# Fitting a minibinder to a cytosolic protein from Granulibacter bethesdensis

The target, a cytosolic protein from Granulibacter bethesdensis or possibly one domain of it: MHPFRTRPEMSTAPTLLHIISPEDWQNALKEGCYAPPGLEREGFIHLCTPEQLSFVLRLHYPDQDGLLLLSLSADDLSALLRWEVSEPDQPPFPHLYGALRTDHVLSIRPVTPQDRV

The starting design, a 73-residue minibinder: NNQKKMEKIIEAMLQILMDILTILMRMLRKLNKSEDEESEEEREEKKRLTRAGQNFTMEMIMILMEMLQELSQ

This is the structural model for those sequences.
């Protein structure tokens, strides 16, 4: 019984996305968490919204095949999540200030050509 | 053509493996939070088996993704 819900809506929590190589995800599964080198350098992991996915793919992954897409719940990550402007003329991007636990990943699928449109 | 048919079959298999991996990740999440009636020993064995399943499933995913990439070129 969850009396705190006010409306019977599907998936009211925002979905966030992360692009990862299969090799990096395989290693993360073995360790239980994902802490890429950029986390140490920048202090956070880059995430994006579904609406930002094609922009990120075009800008940072223009000719890379074989990528995976992780789906995450913003609610699960809220304590470490900051929304920061990182590209001019773009909405703020979600940044995760800490390692990503693999048991916080809701689902995984390949990046497709449709994602890039 | 046969190459496009094979790519579609591999994509379908990949989707199944991704779904299986998602289920295994959800199972481990529940085991990490569970305080049910199972003994700690039984819970740790289930965690070990779930992690082994995740690793095996991911290995199959990587093989299929490599095959798909080769066929797409």
């Amino acid at each position: 019984m969850h009396p705190f819900r006010t409306r019977p809506e599907m998936s009211t929590a925002p979905t966030l996305l992360h692009i990862i190589s299969p090799e990096d995800w395989q290693n993360a599964l073995k360790e239980g968490c994902y802490a890429p080198p950029g986390l140490e350098r920048e202090g956070f992991i880059h995430l994006c919204t579904p609406e930002q996915l094609s922009f990120v793919l075009r800008l940072h992954y223009p000719d890379q095949d074989g990528l995976l897409l992780l789906s995450l719940s913003a609610d699960d990550l809220s304590a470490l999540l900051r929304w920061e402007v990182s590209e001019p003329d773009q909405p703020p991007f979600p940044h995760l200030y800490g390692a990503l636990r693999t048991d916080h990943v809701l689902s995984i699928r390949p990046v497709t050509p449709q994602d890039r449109v | 053509n046969n190459q496009k048919k094979m790519e579609k079959i591999i994509e379908a298999m990949l989707q199944i493996l991704m779904d299986i991996l998602t289920i295994l990740m959800r199972m481990l999440r529940k085991l990490n939070k569970s305080e049910d009636e199972e003994s700690e020993e039984e819970r740790e064995e289930k965690k070990r088996l779930t992690r082994a399943g995740q690793n095996f499933t991911m290995e199959m995913i990587m093989i299929l993704m490599e095959m798909l990439q080769e066929l797409s070129q």

The binder meets the site with two helices. The first lies along the target's strand from L106 to P110 and reaches D103 and D76. The second rests against the target helix bearing P22, E23, W25, Q26 and L29.

Every structure and binding effect here is predicted by computation, and none is measured. Each round makes one change to the reference, the best design so far.

## Round 1: L68Q

Binder L68, on helix 2, has no steady contact with the target. Would you expect glutamine here to loosen the binder's hold?

Result: No, the predicted hold tightens, and L68Q enters the reference. Glutamine makes no steady contact either, so the interface does not explain the gain. A polar side chain may simply suit this position better.

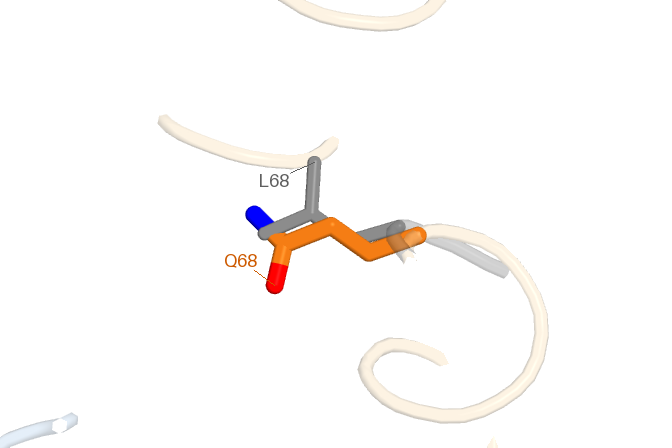
Close-up of L68Q, with the old side chain gray and the new one orange; target residues, blue in these views, are too distant to appear here. Only one of the repeated predictions is pictured each time, with dashes for its possible hydrogen bonds; the text goes by what most predictions agree on, which may be fewer bonds.

## Round 2: R29E

Binder R29, on helix 1, hydrogen-bonds to the backbone of target D103. Does the R29E variant hold on more tightly?

Result: Seemingly not; its modelled grip loosens. Glutamate only rests against D103, and binder N32 loses its own bond to that residue. New bonds from binder N55 and E59 to target Q26 do not compensate. A negative charge is probably unwelcome near the target's acidic D103 and D76.

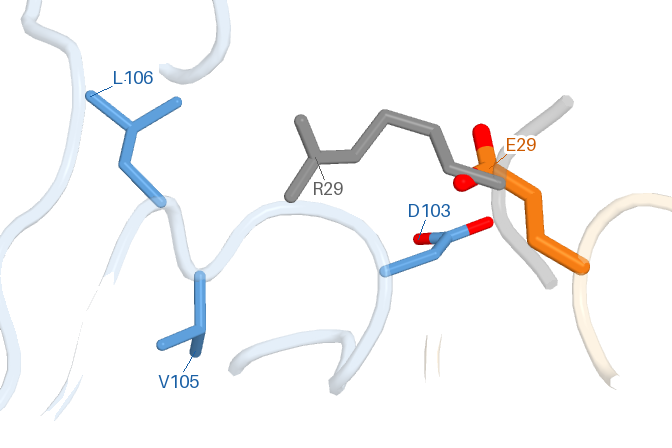
R29E with target D103, V105 and L106.

## Round 3: M18F

Binder M18, on helix 1, lies against target I108 and P110. Would phenylalanine hurt the grip?

Result: No, it is predicted to improve it, and M18F is carried forward. The ring keeps those contacts and also meets target L68 and R109. A broad, rigid side chain likely covers this mostly nonpolar patch better than methionine does.

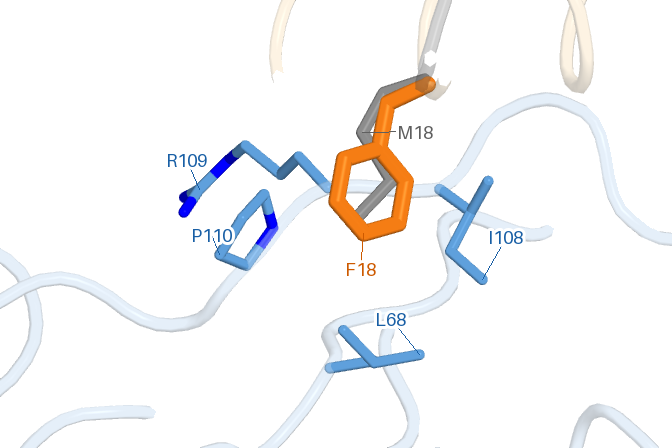
M18F with target L68, I108, R109 and P110.

## Round 4: T57I

Binder T57, on helix 2, makes no lasting contact with the target. Would you expect isoleucine to loosen the hold?

Result: No, the computed hold is about the same, so the reference stands. Isoleucine also stays clear of the target. Binder E59 gains a hydrogen bond to target Q26, without evident benefit.

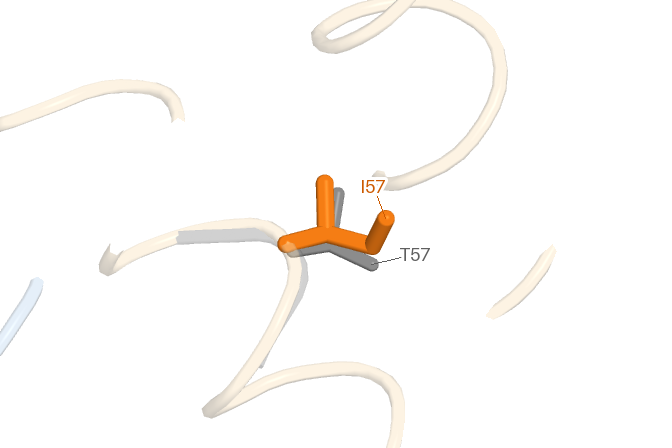
T57I, with no target residue near enough to draw.

## Round 5: R51K

Binder R51, also on helix 2, has no steady partner on the target. Does the lysine variant hold on more tightly?

Result: Seemingly not; its predicted grip stays similar, and arginine remains. Lysine keeps the positive charge and finds no partner either.

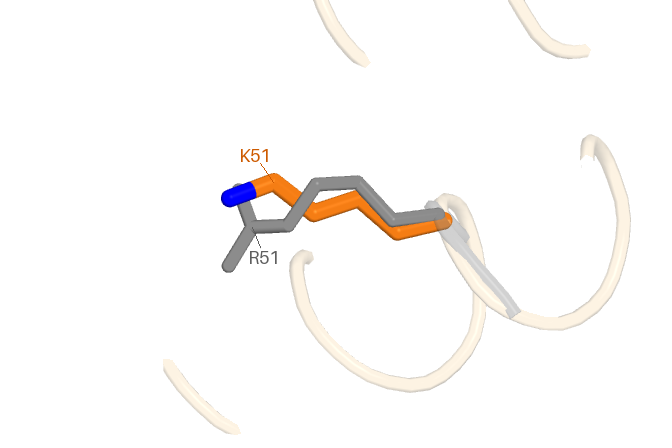
R51K, with no target residue in range.

## Round 6: M62I

Binder M62, on helix 2, sits against target P22 and E23. Would isoleucine hurt the grip?

Result: No, modelled binding holds steady, and the reference keeps methionine. Isoleucine touches target P22 and Q26, while binder E66 comes near the like charge of target E23. Another nonpolar side chain of similar size apparently serves about as well.

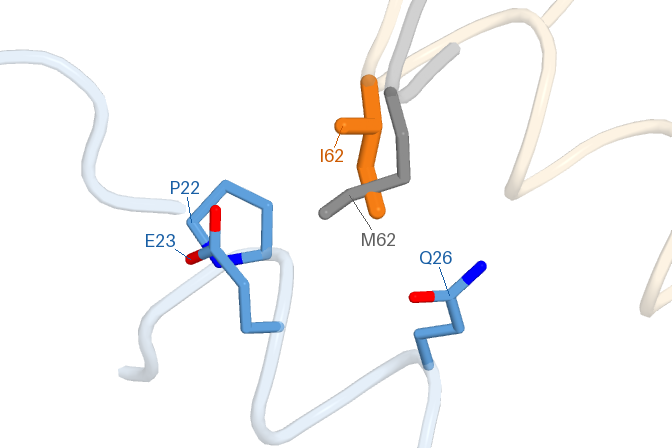
M62I with target P22, E23 and Q26.

## Round 7: N32Y

Binder N32, on helix 1, hydrogen-bonds to target D103. Would you expect tyrosine to loosen the hold?

Result: Yes, the predicted hold loosens sharply. The variant has no reliable placement on the target, so its contacts cannot be read. Tyrosine may be too large to stand in for the short amide beside D103.

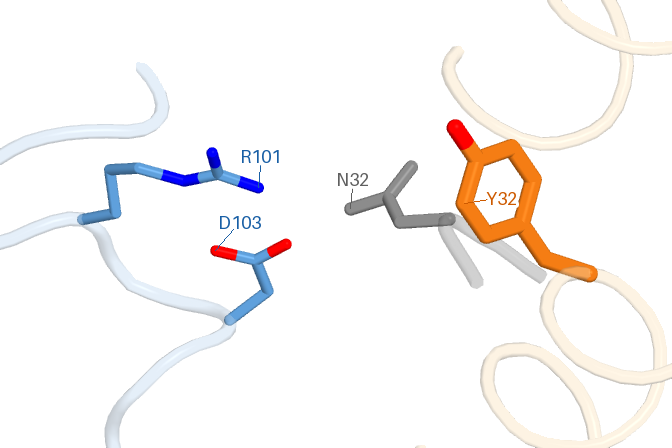
N32Y laid onto the earlier design's pose, with target R101 and D103.

## Round 8: M62F

Binder M62 rests on target P22 and E23. Does a variant with phenylalanine there hold on more tightly?

Result: Seemingly not; its computed grip is far looser. The ring touches the same residues, but binder L21 leaves target L29, and binder R26 loses a hydrogen bond to the backbone of target L106. Since isoleucine is tolerated, the ring's bulk may be the problem.

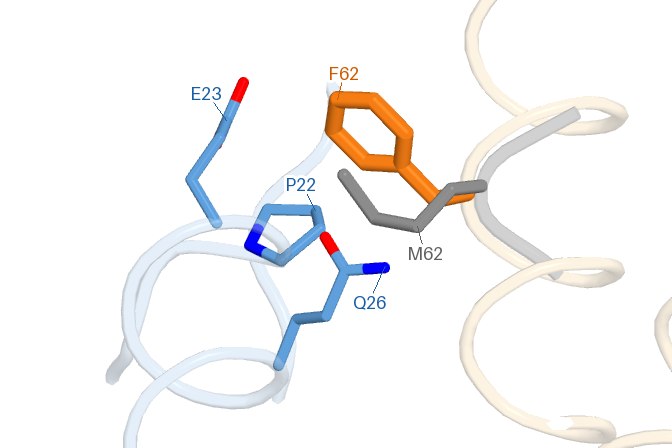
M62F with target P22, E23 and Q26.

## Round 9: M58Y

Binder M58, on helix 2, nestles among target P22, W25, Q26 and L29. Would tyrosine hurt the grip?

Result: Yes, it is predicted to weaken binding. Tyrosine keeps those neighbours, reaches target L68 and hydrogen-bonds to the backbone of target P22, while the binder's L21 and R26 lose the same contacts as in round 8. A stiff ring may fit this spot less comfortably than flexible methionine, despite touching more.

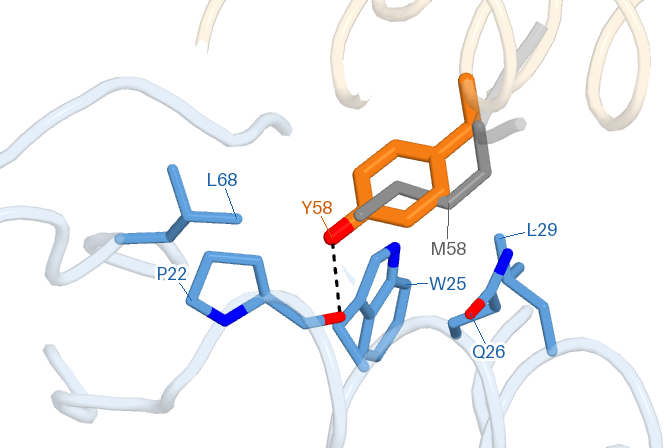
M58Y with target P22, W25, Q26, L29 and L68.

## Round 10: Q54D

Binder Q54, on helix 2, only grazes target L29. Would you expect aspartate to loosen the hold?

Result: Yes, the modelled hold is much looser, and no dependable pose emerges. So slight a contact hardly explains this. Aspartate may destabilize the helix, or place a charge too near a nonpolar surface.

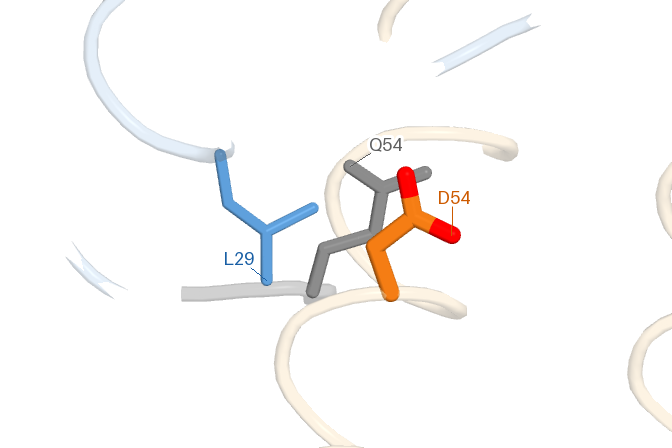
Q54D with target L29.

## Round 11: T22A

Binder T22, on helix 1, touches target S107 and hydrogen-bonds to the backbone of target I108. Does the alanine variant hold on more tightly?

Result: Seemingly not; its predicted grip loosens. Alanine has no steady target contact, and the binder's L21 and R26 contacts lapse again. Without a hydroxyl, the side chain cannot bond to the target's strand, which probably accounts for the loss.

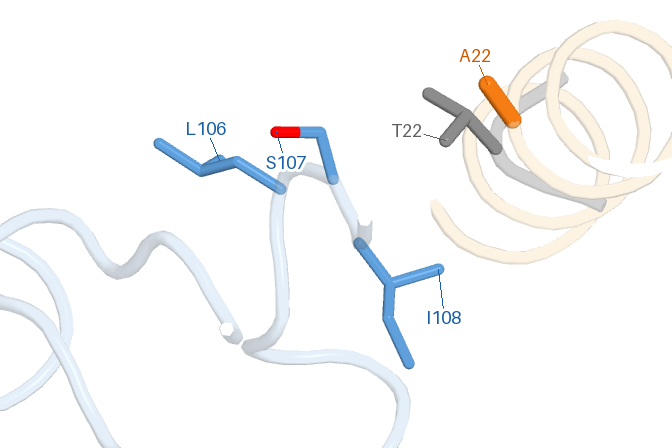
T22A with target L106, S107 and I108.

## Round 12: F18Q

Binder F18 covers target L68, I108, R109 and P110. Would glutamine hurt the grip?

Result: Yes, computed binding weakens greatly, and the binder's position becomes uncertain. Together with round 3, this suggests that the patch needs a large nonpolar partner, which a polar amide cannot supply.

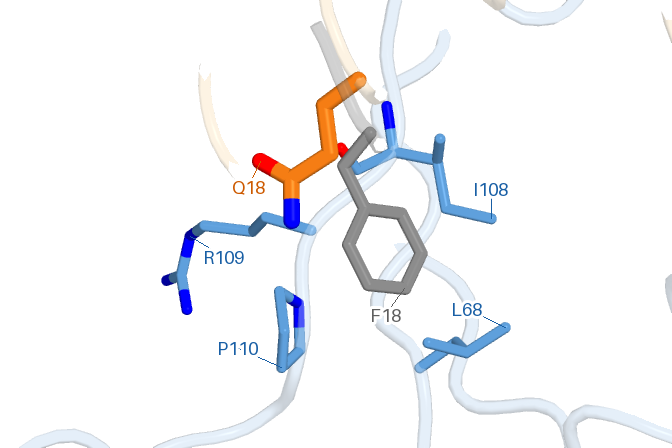
F18Q with target L68, I108, R109 and P110.

## Round 13: M58Q

Binder M58 contacts target P22, W25, Q26 and L29. Would you expect glutamine to loosen the hold?

Result: Yes, the predicted hold is far looser, with no trustworthy pose. Glutamine is about as long and flexible as methionine, so polarity is the likely cause. Given the tyrosine result, this position seems to need a side chain both pliable and nonpolar.

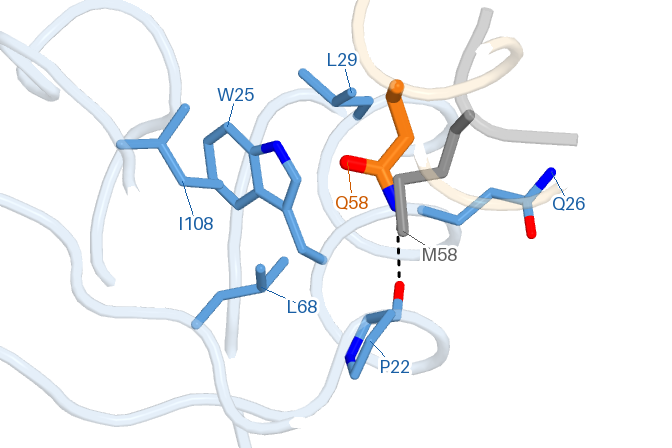
M58Q with target P22, W25, Q26, L29, L68 and I108.

## Round 14: M62W

Binder M62 lies on target P22 and E23. Does the tryptophan variant hold on more tightly?

Result: Seemingly not; its modelled grip loosens severely. Tryptophan adds target Q26 to those contacts, and binder M58 reaches target L68. On helix 1, however, binder L21, T22 and M25 lose touch with target L29, S107 and W25, respectively. As with phenylalanine, a bulky ring may push the binder out of its best fit.

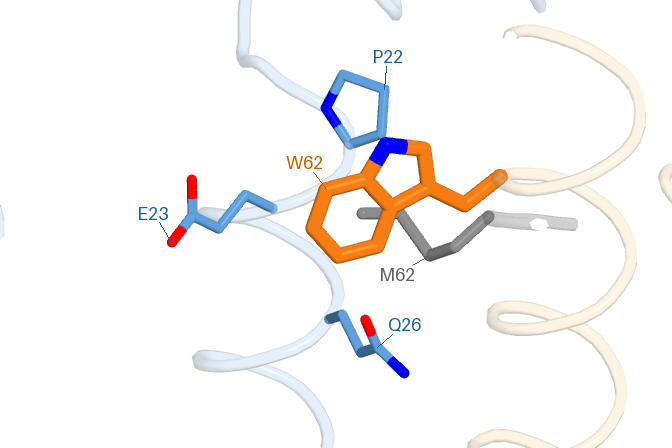
M62W with target P22, E23 and Q26.

## Round 15: T22N

Binder T22 meets target S107 and bonds to the backbone of target I108. Would asparagine hurt the grip?

Result: No, it is predicted to improve it, and T22N joins the reference. Asparagine keeps both interactions. Its amide may meet the backbone at a better angle, though the contacts alone do not show why it gains. Binder L21 and R26 lose their contacts with target L29 and L106 here too, so those losses alone probably do not explain the earlier setbacks.

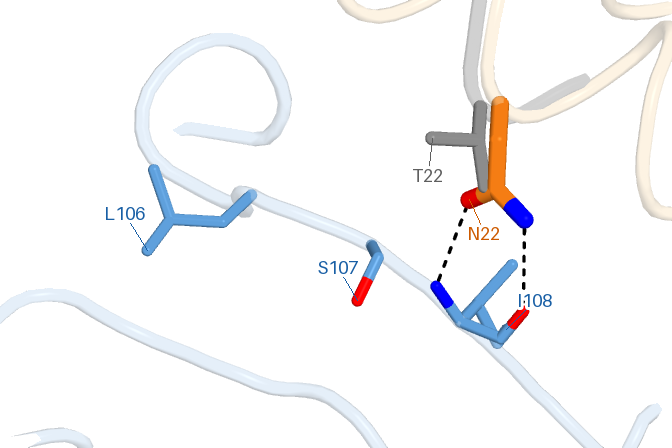
T22N with target L106, S107 and I108.

## Round 16: R51K

In the updated reference, binder R51 still has no steady target contact. Would you expect lysine to loosen the hold now?

Result: No, the computed hold is again essentially unchanged, and the change is not kept. Lysine stays off the target. Binder R29 trades its backbone bond to target D103 for simple contact, at no evident cost.

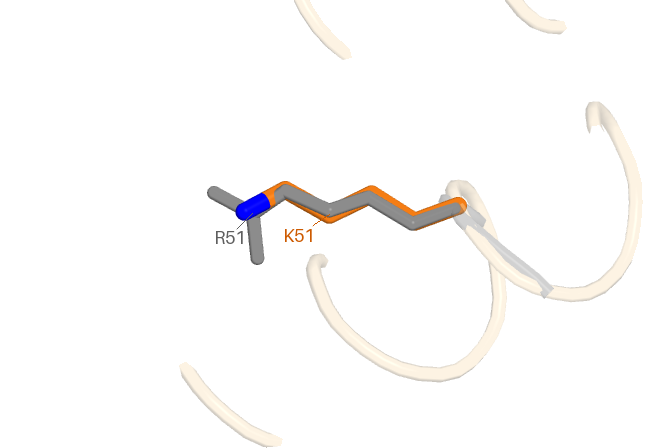
R51K, with no target residue close enough to show.

## Round 17: N22L

Binder N22 touches target S107 and hydrogen-bonds to the backbone of target I108. Does the leucine variant hold on more tightly?

Result: Seemingly not; its predicted grip loosens. Leucine still touches S107 but cannot make the bond. Binder L21 and M25 slip off target I108, and M25 also leaves S107, despite gains near target D103 and Q26. Alanine and leucine both fall short, so hydrogen bonding appears to matter more here than size.

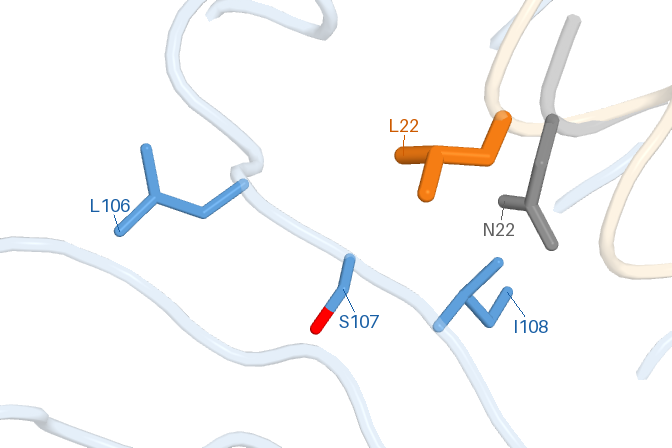
N22L with target L106, S107 and I108.

## Round 18: E59G

Binder E59, on helix 2, just brushes target Q26. Would glycine hurt the grip?

Result: No, modelled binding holds steady, and the reference keeps glutamate. Glycine also has only marginal contact with Q26, while binder L28 and R29 gain contacts with target D103 and L106, respectively. The glutamate side chain seems to contribute little.

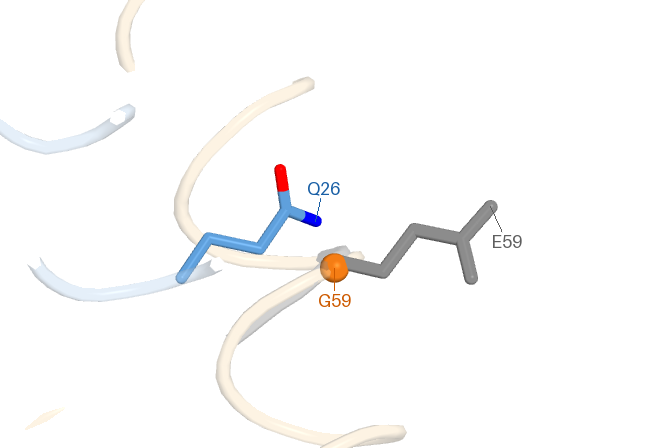
E59G with target Q26.

## Round 19: A52E

Binder A52, on helix 2, has no steady contact with the target. Would you expect glutamate to loosen the hold?

Result: No, the predicted hold is about the same, and alanine stays. Glutamate finds no target partner, so its charge probably matters little here.

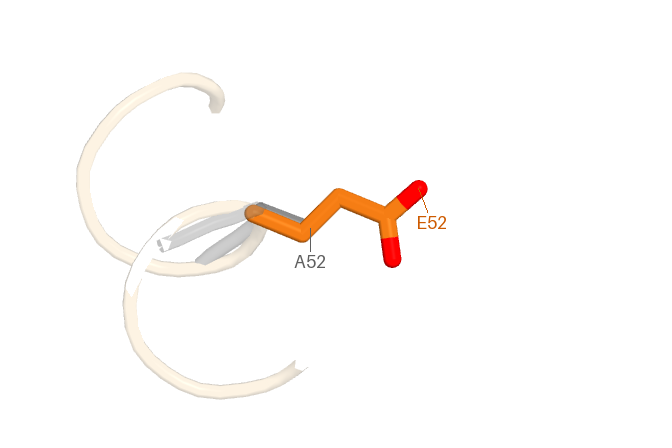
A52E, with no target residue nearby to draw.

## The final design

The best design carries L68Q, M18F and T22N. It has a confidently modelled interface and is predicted to bind far better than the start.

Its sequence: NNQKKMEKIIEAMLQILFDILNILMRMLRKLNKSEDEESEEEREEKKRLTRAGQNFTMEMIMILMEMQQELSQ

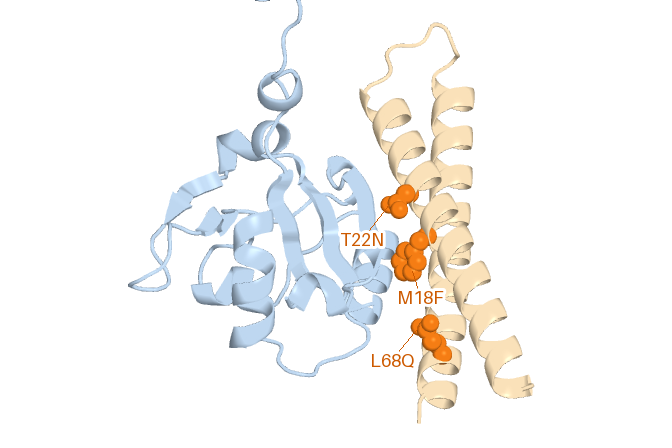
The final complex, with the target pale blue, the binder pale orange and the side chains that differ from the start as orange spheres.

## What this target wants

On binder helix 1, the predictions favor a large nonpolar side chain at 18, phenylalanine being the best tried, over target L68, I108 and P110. Position 22 needs a small polar group that bonds to the target's I108 backbone, with asparagine ahead of threonine. The target's acidic D76 and D103 suit binder R29 and N32, while glutamate at 29 and tyrosine at 32 fare poorly.

On helix 2, they favor methionine at 58, against target P22, W25 and L29, and methionine or isoleucine at 62. They disfavor aromatic rings at either position, glutamine at 58 and aspartate at 54. Binder L21, M25 and M65 add nonpolar contact but are untested. Positions 51, 52, 57 and 59 tolerate the changes tried, and glutamine is preferred to leucine at binder position 68.

Above all, the predictions favor well-fitted nonpolar side chains at 18, 58 and 62, with polar partners for the target's backbone and acids at 22, 29 and 32.